# Fitting an antibody Fv to a bacterial BMC domain

The site on this bacterial BMC domain-containing protein poses a problem of mixed chemistry. Hydrophobic side chains on its strands and a neighbouring helix lie close to charged and polar groups, so a binder has to cover a greasy surface without leaving buried polar atoms unpaired.

Target sequence: MNEALGMVETYGAVGVVEASDAMVKAADVRLVGKVNVGAGIVTTFVRGDVAAVKAATDAGAAAAQRVGELRSVHVIPRPASEIEKILP

Starting Fv: VH: QVQLVQSGAEVKKPGSSVKVSCKASGGTFSLYYVHWVRQAPGQGLEWMGGIFPITGTADYNQRFKGRVTITADESTSTAYMELSSLRSEDTAVYYCARAGYFVDNPSGFDYWGQGTLVTVSS VL: DIVMTQTPLSLSVTPGQPASISCRSSQSLLDSDGETYLHWYLQKPGQSPQLLIYFVSNRYSGVPDRFSGSGSGTDFTLKISRVEAEDVGVYYCMQDTQFPYTFGQGTKLEIK

This is the structural model for those sequences.
């Protein structure tokens, strides 16, 4: 059974820390990790029920945007099982 | 087994556009970056840009800004690169490649398409 | 743009002998996450490039252990402990520390 997956992508470590902090404070979600993909781009991930994940990613995006480092946000409500193999 | 299969070779006139496709199979498409790299005959590799398909966010080498558009279609697991206002120096093999997105996968370009030769001539 | 400079641009090696390829970047490839964003690729004749080494020294899956990478900061080396006929091709270093991603000029390895 897969929880929803939320992600906030930022242009640097400061943005990802601000986003991660805001996300876990805004809703009942679990921070499951982060990845670096090159060019200073870092993505942080949260899991929980879909409503909590959506609220968390909204808050995380706002936090990243306030420091000018927001790149993207996305929520996958029901991740395919193949996606679980590559998540942190 | 992950595969990236590109569209076939093209011959184009100067001033026209070309759109090369890159279809992924055997793996998860949406959570991997797809990059485009070209290689002019007898020359080295030049990064053109890349896209994160799930968000649709693309980044471009400024050398090509204004002429390159990179898109992705999640429903068909296909990325596209369109190069406009073609010139003879755009004659090259165009590769798509995917980059690892997660800690357990490499950050480098781990799978490459077979390449698409685009020839620009009068 | 980060300039990647490879030396030599060409080398001819007797089978069984070692080979060494240098890659120098115009600025440090060490990122704030503590990782160094330098990768090596081999393009065999008539083929697409293939990943050999990622993050300076990690061999990609299926790459023989005669390949090794080392270096830090701005200076990096790819070594082949014993060159085999299948190693012929052009070797490229690449950085993805910042946009645009850039490659070295390539080093052509031949068997003599």
């Amino acid at each position: 059974m897969n929880e929803a997956l939320g992600m906030v992508e930022t242009y640097g470590a400061v943005g990802v820390v601000e986003a991660s902090d805001a996300m876990v404070k805004a809703a009942d979600v679990r921070l499951v990790g982060k990845v670096n993909v090159g060019a200073g781009i870092v993505t942080t991930f949260v899991r929980g029920d879909v409503a909590a994940v959506k609220a968390a990613t909204d808050a995380g995006a706002a936090a990243a945007q306030r420091v000018g480092e927001l790149r993207s946000v996305h929520v996958i409500p029901r991740p395919a099982s193949e996606i679980e193999k590559i998540l942190p | 087994q992950v595969q990236l299969v590109q569209s076939g070779a093209e011959v184009k006139k100067p001033g026209s556009s070309v759109k090369v496709s890159c279809k992924a199979s055997g793996g998860t498409f949406s959570l991997y970056y797809v990059h485009w790299v070209r290689q002019a005959p007898g020359q080295g590799l030049e990064w053109m840009g890349g896209i994160f398909p799930i968000t649709g966010t693309a980044d471009y080498n400024q050398r090509f800004k204004g002429r390159v558009t990179i898109t992705a279609d999640e429903s068909t697991s296909t990325a596209y690169m369109e190069l406009s206002s073609l010139r003879s120096e755009d004659t090259a093999v165009y590769y798509c490649a995917r980059a690892g997105y997660f800690v357990d996968n490499p950050s480098g370009f781990d799978y490459w398409g077979q390449g698409t030769l685009v020839t620009v001539s009068s | 743009d980060i300039v990647m400079t490879q030396t030599p641009l060409s080398l001819s090696v007797t089978p069984g002998q070692p080979a060494s390829i240098s890659c120098r970047s115009s600025q440090s490839l060490l990122d704030s996450d503590g990782e160094t964003y330098l990768h090596w690729y081999l393009q065999k004749p008539g083929q697409s490039p293939q990943l050999l080494i990622y993050f300076v020294s990690n061999r990609y899956s299926g790459v023989p252990d005669r390949f090794s990478g080392s270096g830090s900061g701005t200076d990096f080396t790819l070594k082949i402990s014993r060159v085999e006929a299948e190693d012929v091709g052009v070797y490229y270093c690449m950085q993805d520390t910042q946009f645009p991603y850039t490659f070295g000029q390539g080093t052509k390895l031949e068997i003599k």

Every structure and binding outcome here is a computational prediction, not a measurement. Numbering runs sequentially along each chain. Antibody residues are marked heavy or light, and all others belong to the target.

## 1. Heavy Y32S, Y33F and Y101F

Heavy Tyr32 rests on Ile86, heavy Tyr33 hydrogen-bonds to Glu9 and touches Val37, and heavy Tyr101 covers Val35, Val37 and Phe45. For binding, these mutations are predicted to be strongly detrimental. No reliable pose emerges. Losing the bond to Glu9 is a plausible cause, but the effects cannot be separated.

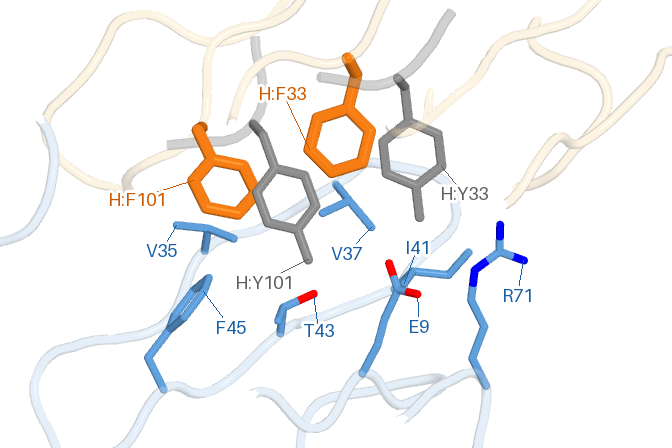
Heavy Y101F and Y33F near target Glu9, Val37 and Phe45, with old side chains gray, new ones orange and target residues blue. The close-ups each come from a single predicted structure, whose polar contacts are dashed; the text goes by what most predictions agree on, which may be fewer bonds.

## 2. Heavy Y101W and light Q98Y

Heavy Tyr101 lies on the hydrophobic strands, while light Gln98 only grazes Ala39. Modelled with the target, the variant is seemingly a much weaker binder. Its placement is uncertain, so crowding by the larger indole is only a guess.

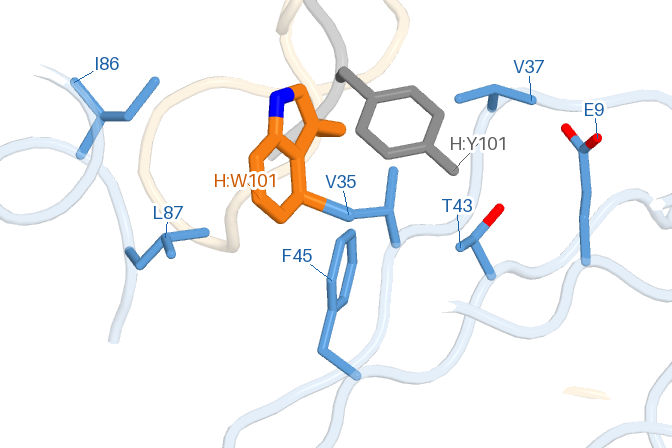
Heavy Y101W beside target Val35, Val37 and Phe45.

## 3. Heavy T28R and light F99S

Heavy Thr28 touches Ile86, and light Phe99 covers Ala39 and Ile41. The prediction is a large regression from the current lead, still the starting Fv. There is no trustworthy complex to inspect, though both mutations put more polar groups at hydrophobic contacts.

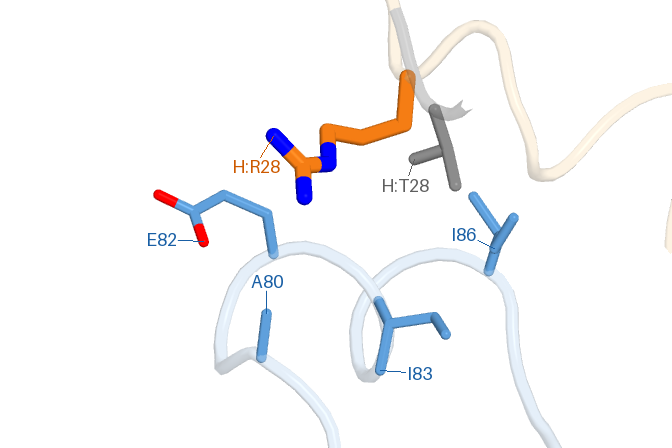
Heavy T28R near target Glu82, Ile83 and Ile86.

## 4. Heavy T55N, T57A and F102V

Heavy Thr55 meets Ser72, heavy Thr57 meets Arg71, and heavy Phe102 spans Val35, Phe45, Ile86, Leu87 and Pro88. The combination is computed to be detrimental to binding. The pose is unresolved, but valine probably cannot reach across the surface the ring covers.

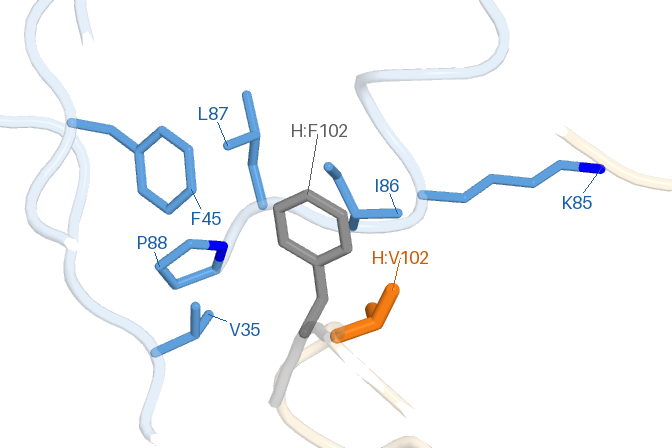
Heavy F102V among target Val35, Phe45, Ile86 and Pro88.

## 5. Heavy Y33E and I54T, light D33T

Heavy Tyr33 bonds to Glu9, heavy Ile54 sits against Met7, His74 and Ile76, and light Asp33 bonds to Asn36. The modelled variant appears to bind more weakly and cannot be placed with confidence. Repulsion between the new glutamate and Glu9 may contribute.

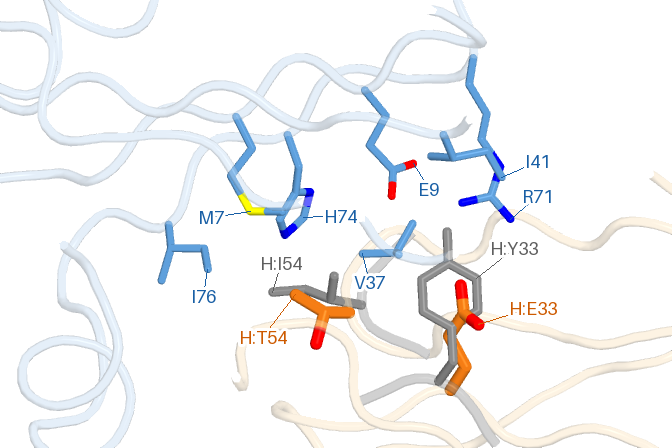
Heavy I54T and Y33E with target Met7, Glu9, His74 and Ile76.

## 6. Heavy F102M and light Y101I

Heavy Phe102 bridges the patch from Val35 to Pro88, and light Tyr101 touches Ala39. Predicted binding shows essentially no change from the current lead, which is kept. The pose shifts: heavy Met102 meets Gly33 and Val35, light Ile101 has no stable contact, and heavy Tyr33 loses Glu9. New packing by heavy Leu31 and heavy Phe52 may compensate.

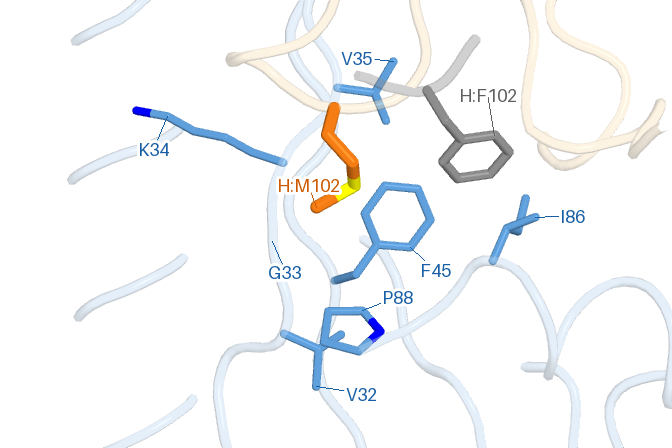
Heavy F102M near target Gly33, Val35 and Phe45.

## 7. Heavy Y101F and light D96N

Heavy Tyr101 lies over Val35, Val37 and Phe45, while light Asp96 makes a backbone-to-backbone hydrogen bond with Ala39. For binding, the pair is predicted to be strongly beneficial, and the variant becomes the current lead.

Heavy Phe101 contacts Val35, Phe45 and Ile86, light Asn96 keeps the backbone bond, and heavy Ser107 gains a bond to the Val37 backbone. Shedding a hydroxyl and a charge may make the interface cheaper to bury, though this step cannot divide the credit.

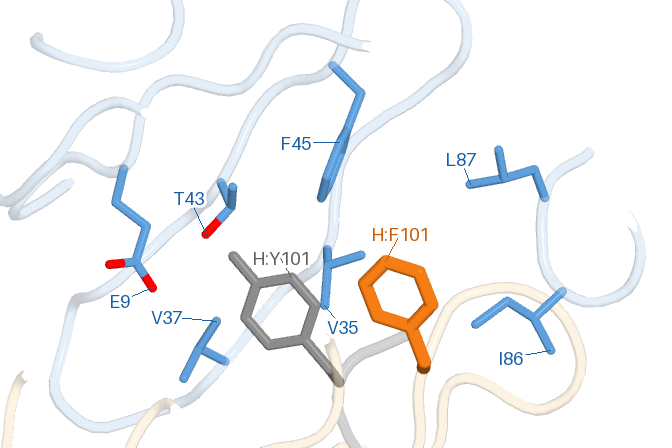
Heavy Y101F with target Val35, Phe45 and Ile86.

## 8. Light Y37N and Y101S

Light Tyr37 leans on Gly38, and light Tyr101 on Ala39. In the modelled complex, this variant looks like a weaker binder. Neither smaller side chain holds a contact, and the hydrogen bonds from heavy Tyr33 and heavy Ser107 disappear. The rings may help seat the whole Fv.

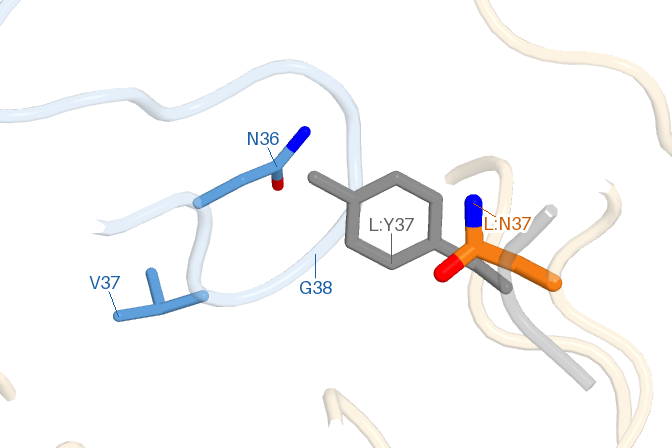
Light Y37N beside target Asn36, Val37 and Gly38.

## 9. Heavy S107L

Heavy Ser107 hydrogen-bonds to the backbone of Val37. Leucine gives a predicted regression from the current lead. It lies against Val37, but its side chain cannot form that bond. Because this mutation comes alone, it suggests that a polar partner for the backbone is worth more here than extra hydrophobic bulk.

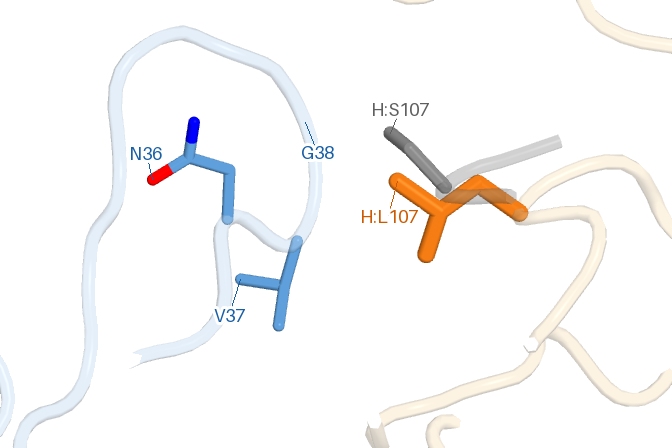
Heavy S107L alongside target Asn36, Val37 and Gly38.

## 10. Heavy I54D and light Y101F

Heavy Ile54 covers His74 and Ile76, and light Tyr101 touches Ala39. The computed effect on binding is severely detrimental. Heavy Asp54 hydrogen-bonds to His74 but gives up Ile76, while light Phe101 retains Ala39. Burying a carboxylate is a likely cost, although heavy Ser107 also loses its bond.

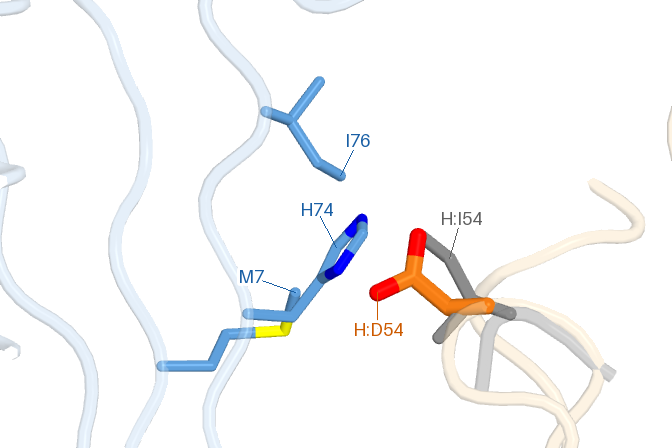
Heavy I54D near target Met7, His74 and Ile76.

## 11. Heavy F52K and N105T, light S32I

Heavy Phe52 rests on Met7 and Glu9. Heavy Asn105 merely brushes Val35 and Asn36, as light Ser32 does Ala13. As modelled, the variant seems a far weaker binder.

Heavy Lys52 forms a salt bridge with Glu9, light Ile32 reaches Ala13, and heavy Thr105 makes no lasting contact. These gains apparently fail to repay the lost packing, including that of heavy Phe102 on Gly33 and Val35.

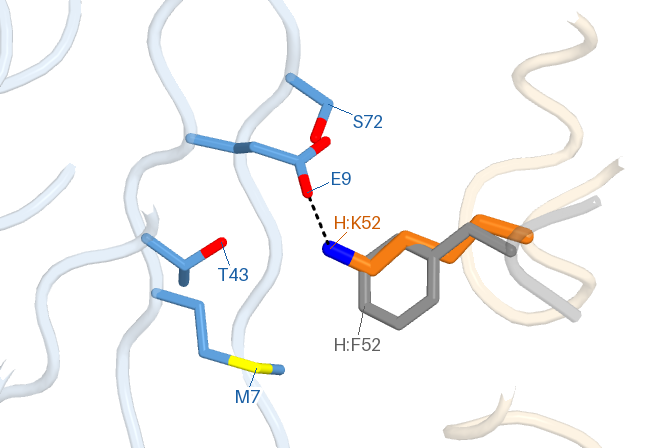
Heavy F52K beside target Met7 and Glu9.

## 12. Heavy Y33M and F102D, light D31R

Heavy Tyr33 bonds to Glu9, heavy Phe102 fills the patch around Val35, Phe45 and Leu87, and light Asp31 skims Gly40. The result is a steep predicted regression from the current lead. No dependable pose is found, but a carboxylate should suit that hydrophobic patch poorly, and methionine cannot replace the tyrosine hydroxyl.

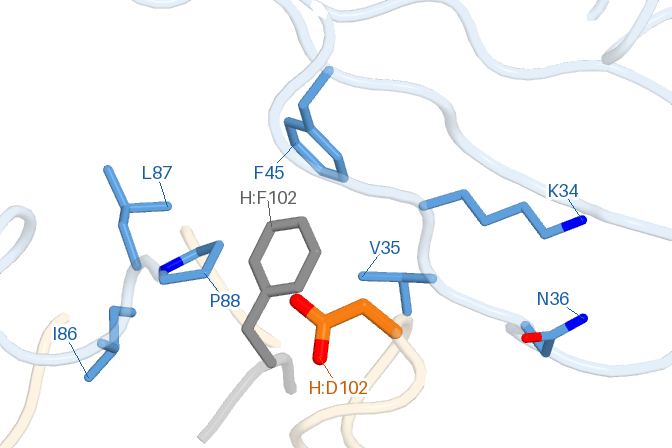
Heavy F102D, laid onto the earlier design's pose, near target Val35, Phe45 and Leu87.

## 13. Heavy F52W

Heavy Phe52 lies against Met7 and Glu9. For binding, tryptophan is predicted to be beneficial, and it is carried forward. It keeps the same partners, while heavy Thr55 gains contact with His74. The broader ring probably covers this part of the sheet more fully.

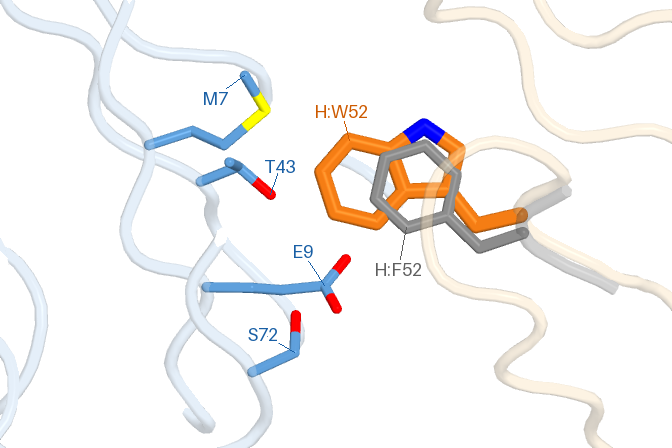
Heavy F52W with target Met7, Glu9, Thr43 and Ser72.

## 14. Heavy A58T and light D33L

Heavy Ala58 has no persistent target contact, and light Asp33 hydrogen-bonds to Asn36. The modelled variant is seemingly a stronger binder and takes over as the current lead.

Light Leu33 settles on Ala13 and Val42, and heavy Tyr33 gains a bond to Arg71, although light Tyr37 loses its bond to Asn36. The new hydrophobic contact is the likelier cause, but heavy Thr58, still off the target, could act indirectly.

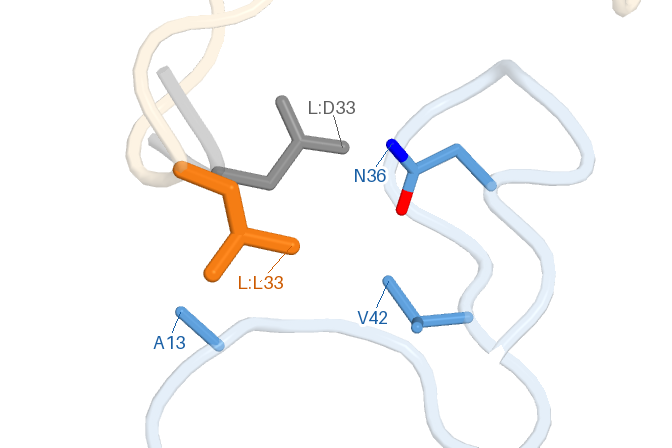
Light D33L among target Ala13, Asn36 and Val42.

## 15. Heavy F102Q and light L33M

Heavy Phe102 touches Gly33 through Val35, Phe45, Leu87 and Pro88, while light Leu33 covers Ala13 and Val42. Computed binding falls far below that of the current lead. Heavy Gln102 holds none of the ring's contacts, whereas light Met33 keeps its partners and adds Val16. That points to the missing ring as the main cost.

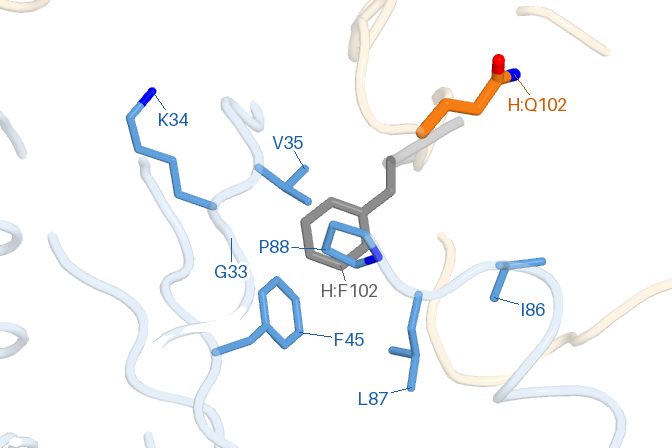
Heavy F102Q near target Val35, Phe45, Leu87 and Pro88.

## 16. Heavy Y33D and W52L

Heavy Tyr33 bonds to Glu9 and Arg71 and touches Val37, and heavy Trp52 covers Met7 and Glu9. The mutations are predicted to be highly detrimental to binding. Heavy Asp33 scarcely reaches Val37, and heavy Leu52 only brushes Met7 and Glu9. Both seem too short for these positions.

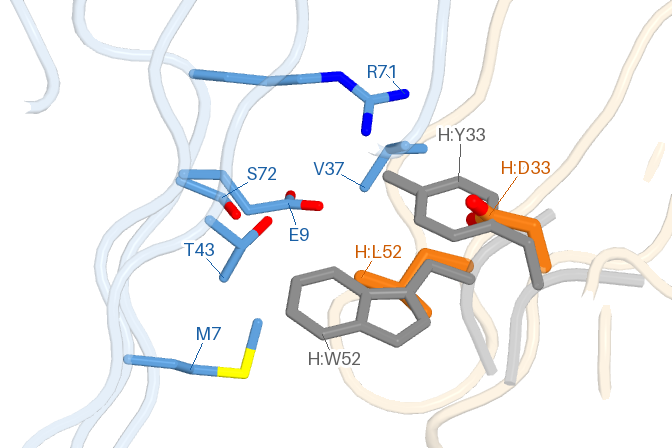
Heavy W52L and Y33D with target Met7, Glu9, Val37 and Arg71.

## 17. Heavy W52F, V103Y and G108V

Heavy Trp52 sits on Met7 and Glu9, while neither heavy Val103 nor heavy Gly108 steadily engages the target. Modelled in complex, the variant appears a stronger binder, and all three mutations are kept.

Heavy Tyr103 reaches Ile86, Leu87 and Pro88, heavy Phe52 retains Glu9, and heavy Val108 stays clear. Heavy Pro106 also picks up Val35. Since W52F undoes an earlier gain, the new tyrosine is the likeliest contributor, though it is not tested alone.

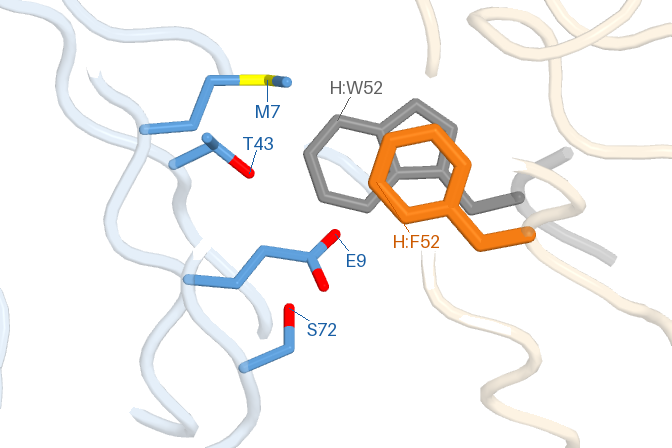
Heavy W52F beside target Met7 and Glu9.

## 18. Light N96D

Light Asn96 pairs its backbone with that of Ala39. Restoring aspartate is a large predicted regression from the current lead. The backbone bond survives, so the local contact does not explain the drop, although heavy Tyr33 loses Arg71 and heavy Pro106 loses Val35. A charge may be costly to bury here, which suggests that light D96N contributes to the gain in step 7.

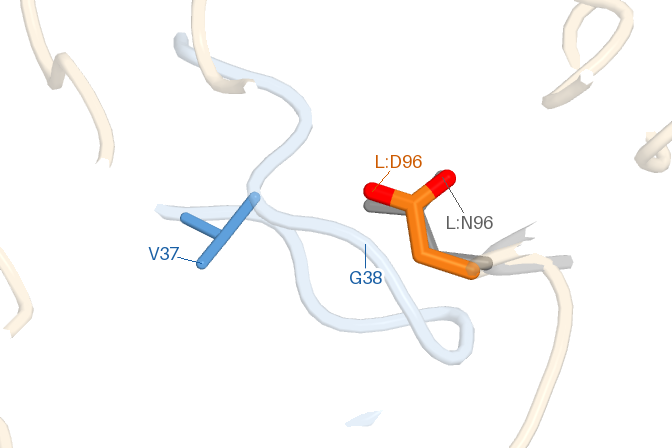
Light N96D near target Val37 and Gly38.

## What this target wants from a binder

The best design comes from step 17 and is predicted to bind far better than the starting Fv, with a confidently modelled interface. It carries heavy A58T, Y101F, V103Y and G108V, with light D33L and D96N.

Final Fv: VH: QVQLVQSGAEVKKPGSSVKVSCKASGGTFSLYYVHWVRQAPGQGLEWMGGIFPITGTTDYNQRFKGRVTITADESTSTAYMELSSLRSEDTAVYYCARAGFFYDNPSVFDYWGQGTLVTVSS VL: DIVMTQTPLSLSVTPGQPASISCRSSQSLLDSLGETYLHWYLQKPGQSPQLLIYFVSNRYSGVPDRFSGSGSGTDFTLKISRVEAEDVGVYYCMQNTQFPYTFGQGTKLEIK

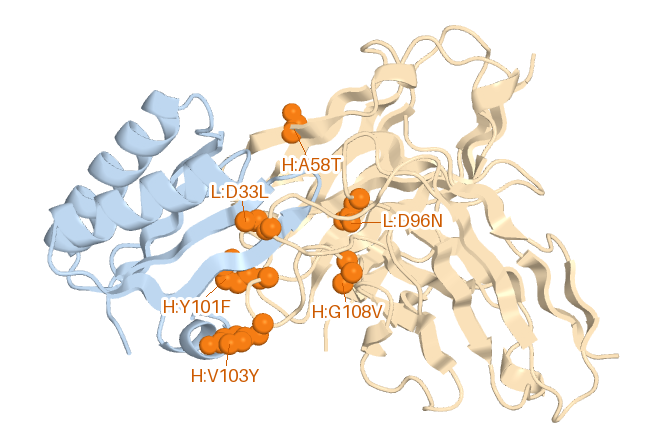
The whole final complex, with the target pale blue, the binder pale orange and side chains that differ from the start as orange spheres.

The predictions favor an aromatic cluster of heavy Phe101, Phe102 and Tyr103 over the target's Val35, Phe45 and Ile86 through Pro88. Toward the charged side, they favor heavy Tyr33 bonding to Glu9 and Arg71, an aromatic ring at heavy 52, and hydrophobic heavy Ile54 against His74 and Ile76. Heavy Asp59 also pairs with Arg71, but is never varied.

Along target Asn36 to Ile41, the models prefer small, polar heavy Ser107 for the backbone, neutral light Asn96, and the rings of light Tyr37 and light Phe99, with light Leu33 covering nearby Ala13.

They argue against small or polar residues at heavy 102, against removing the rings at heavy 33 and 52, and against carboxylates at heavy 54 or light 96. Only heavy 52, heavy 107 and light 96 are tested singly, so the other preferences are less certain. In these models, a new salt bridge or hydrogen bond does not rescue a variant that gives up good hydrophobic packing.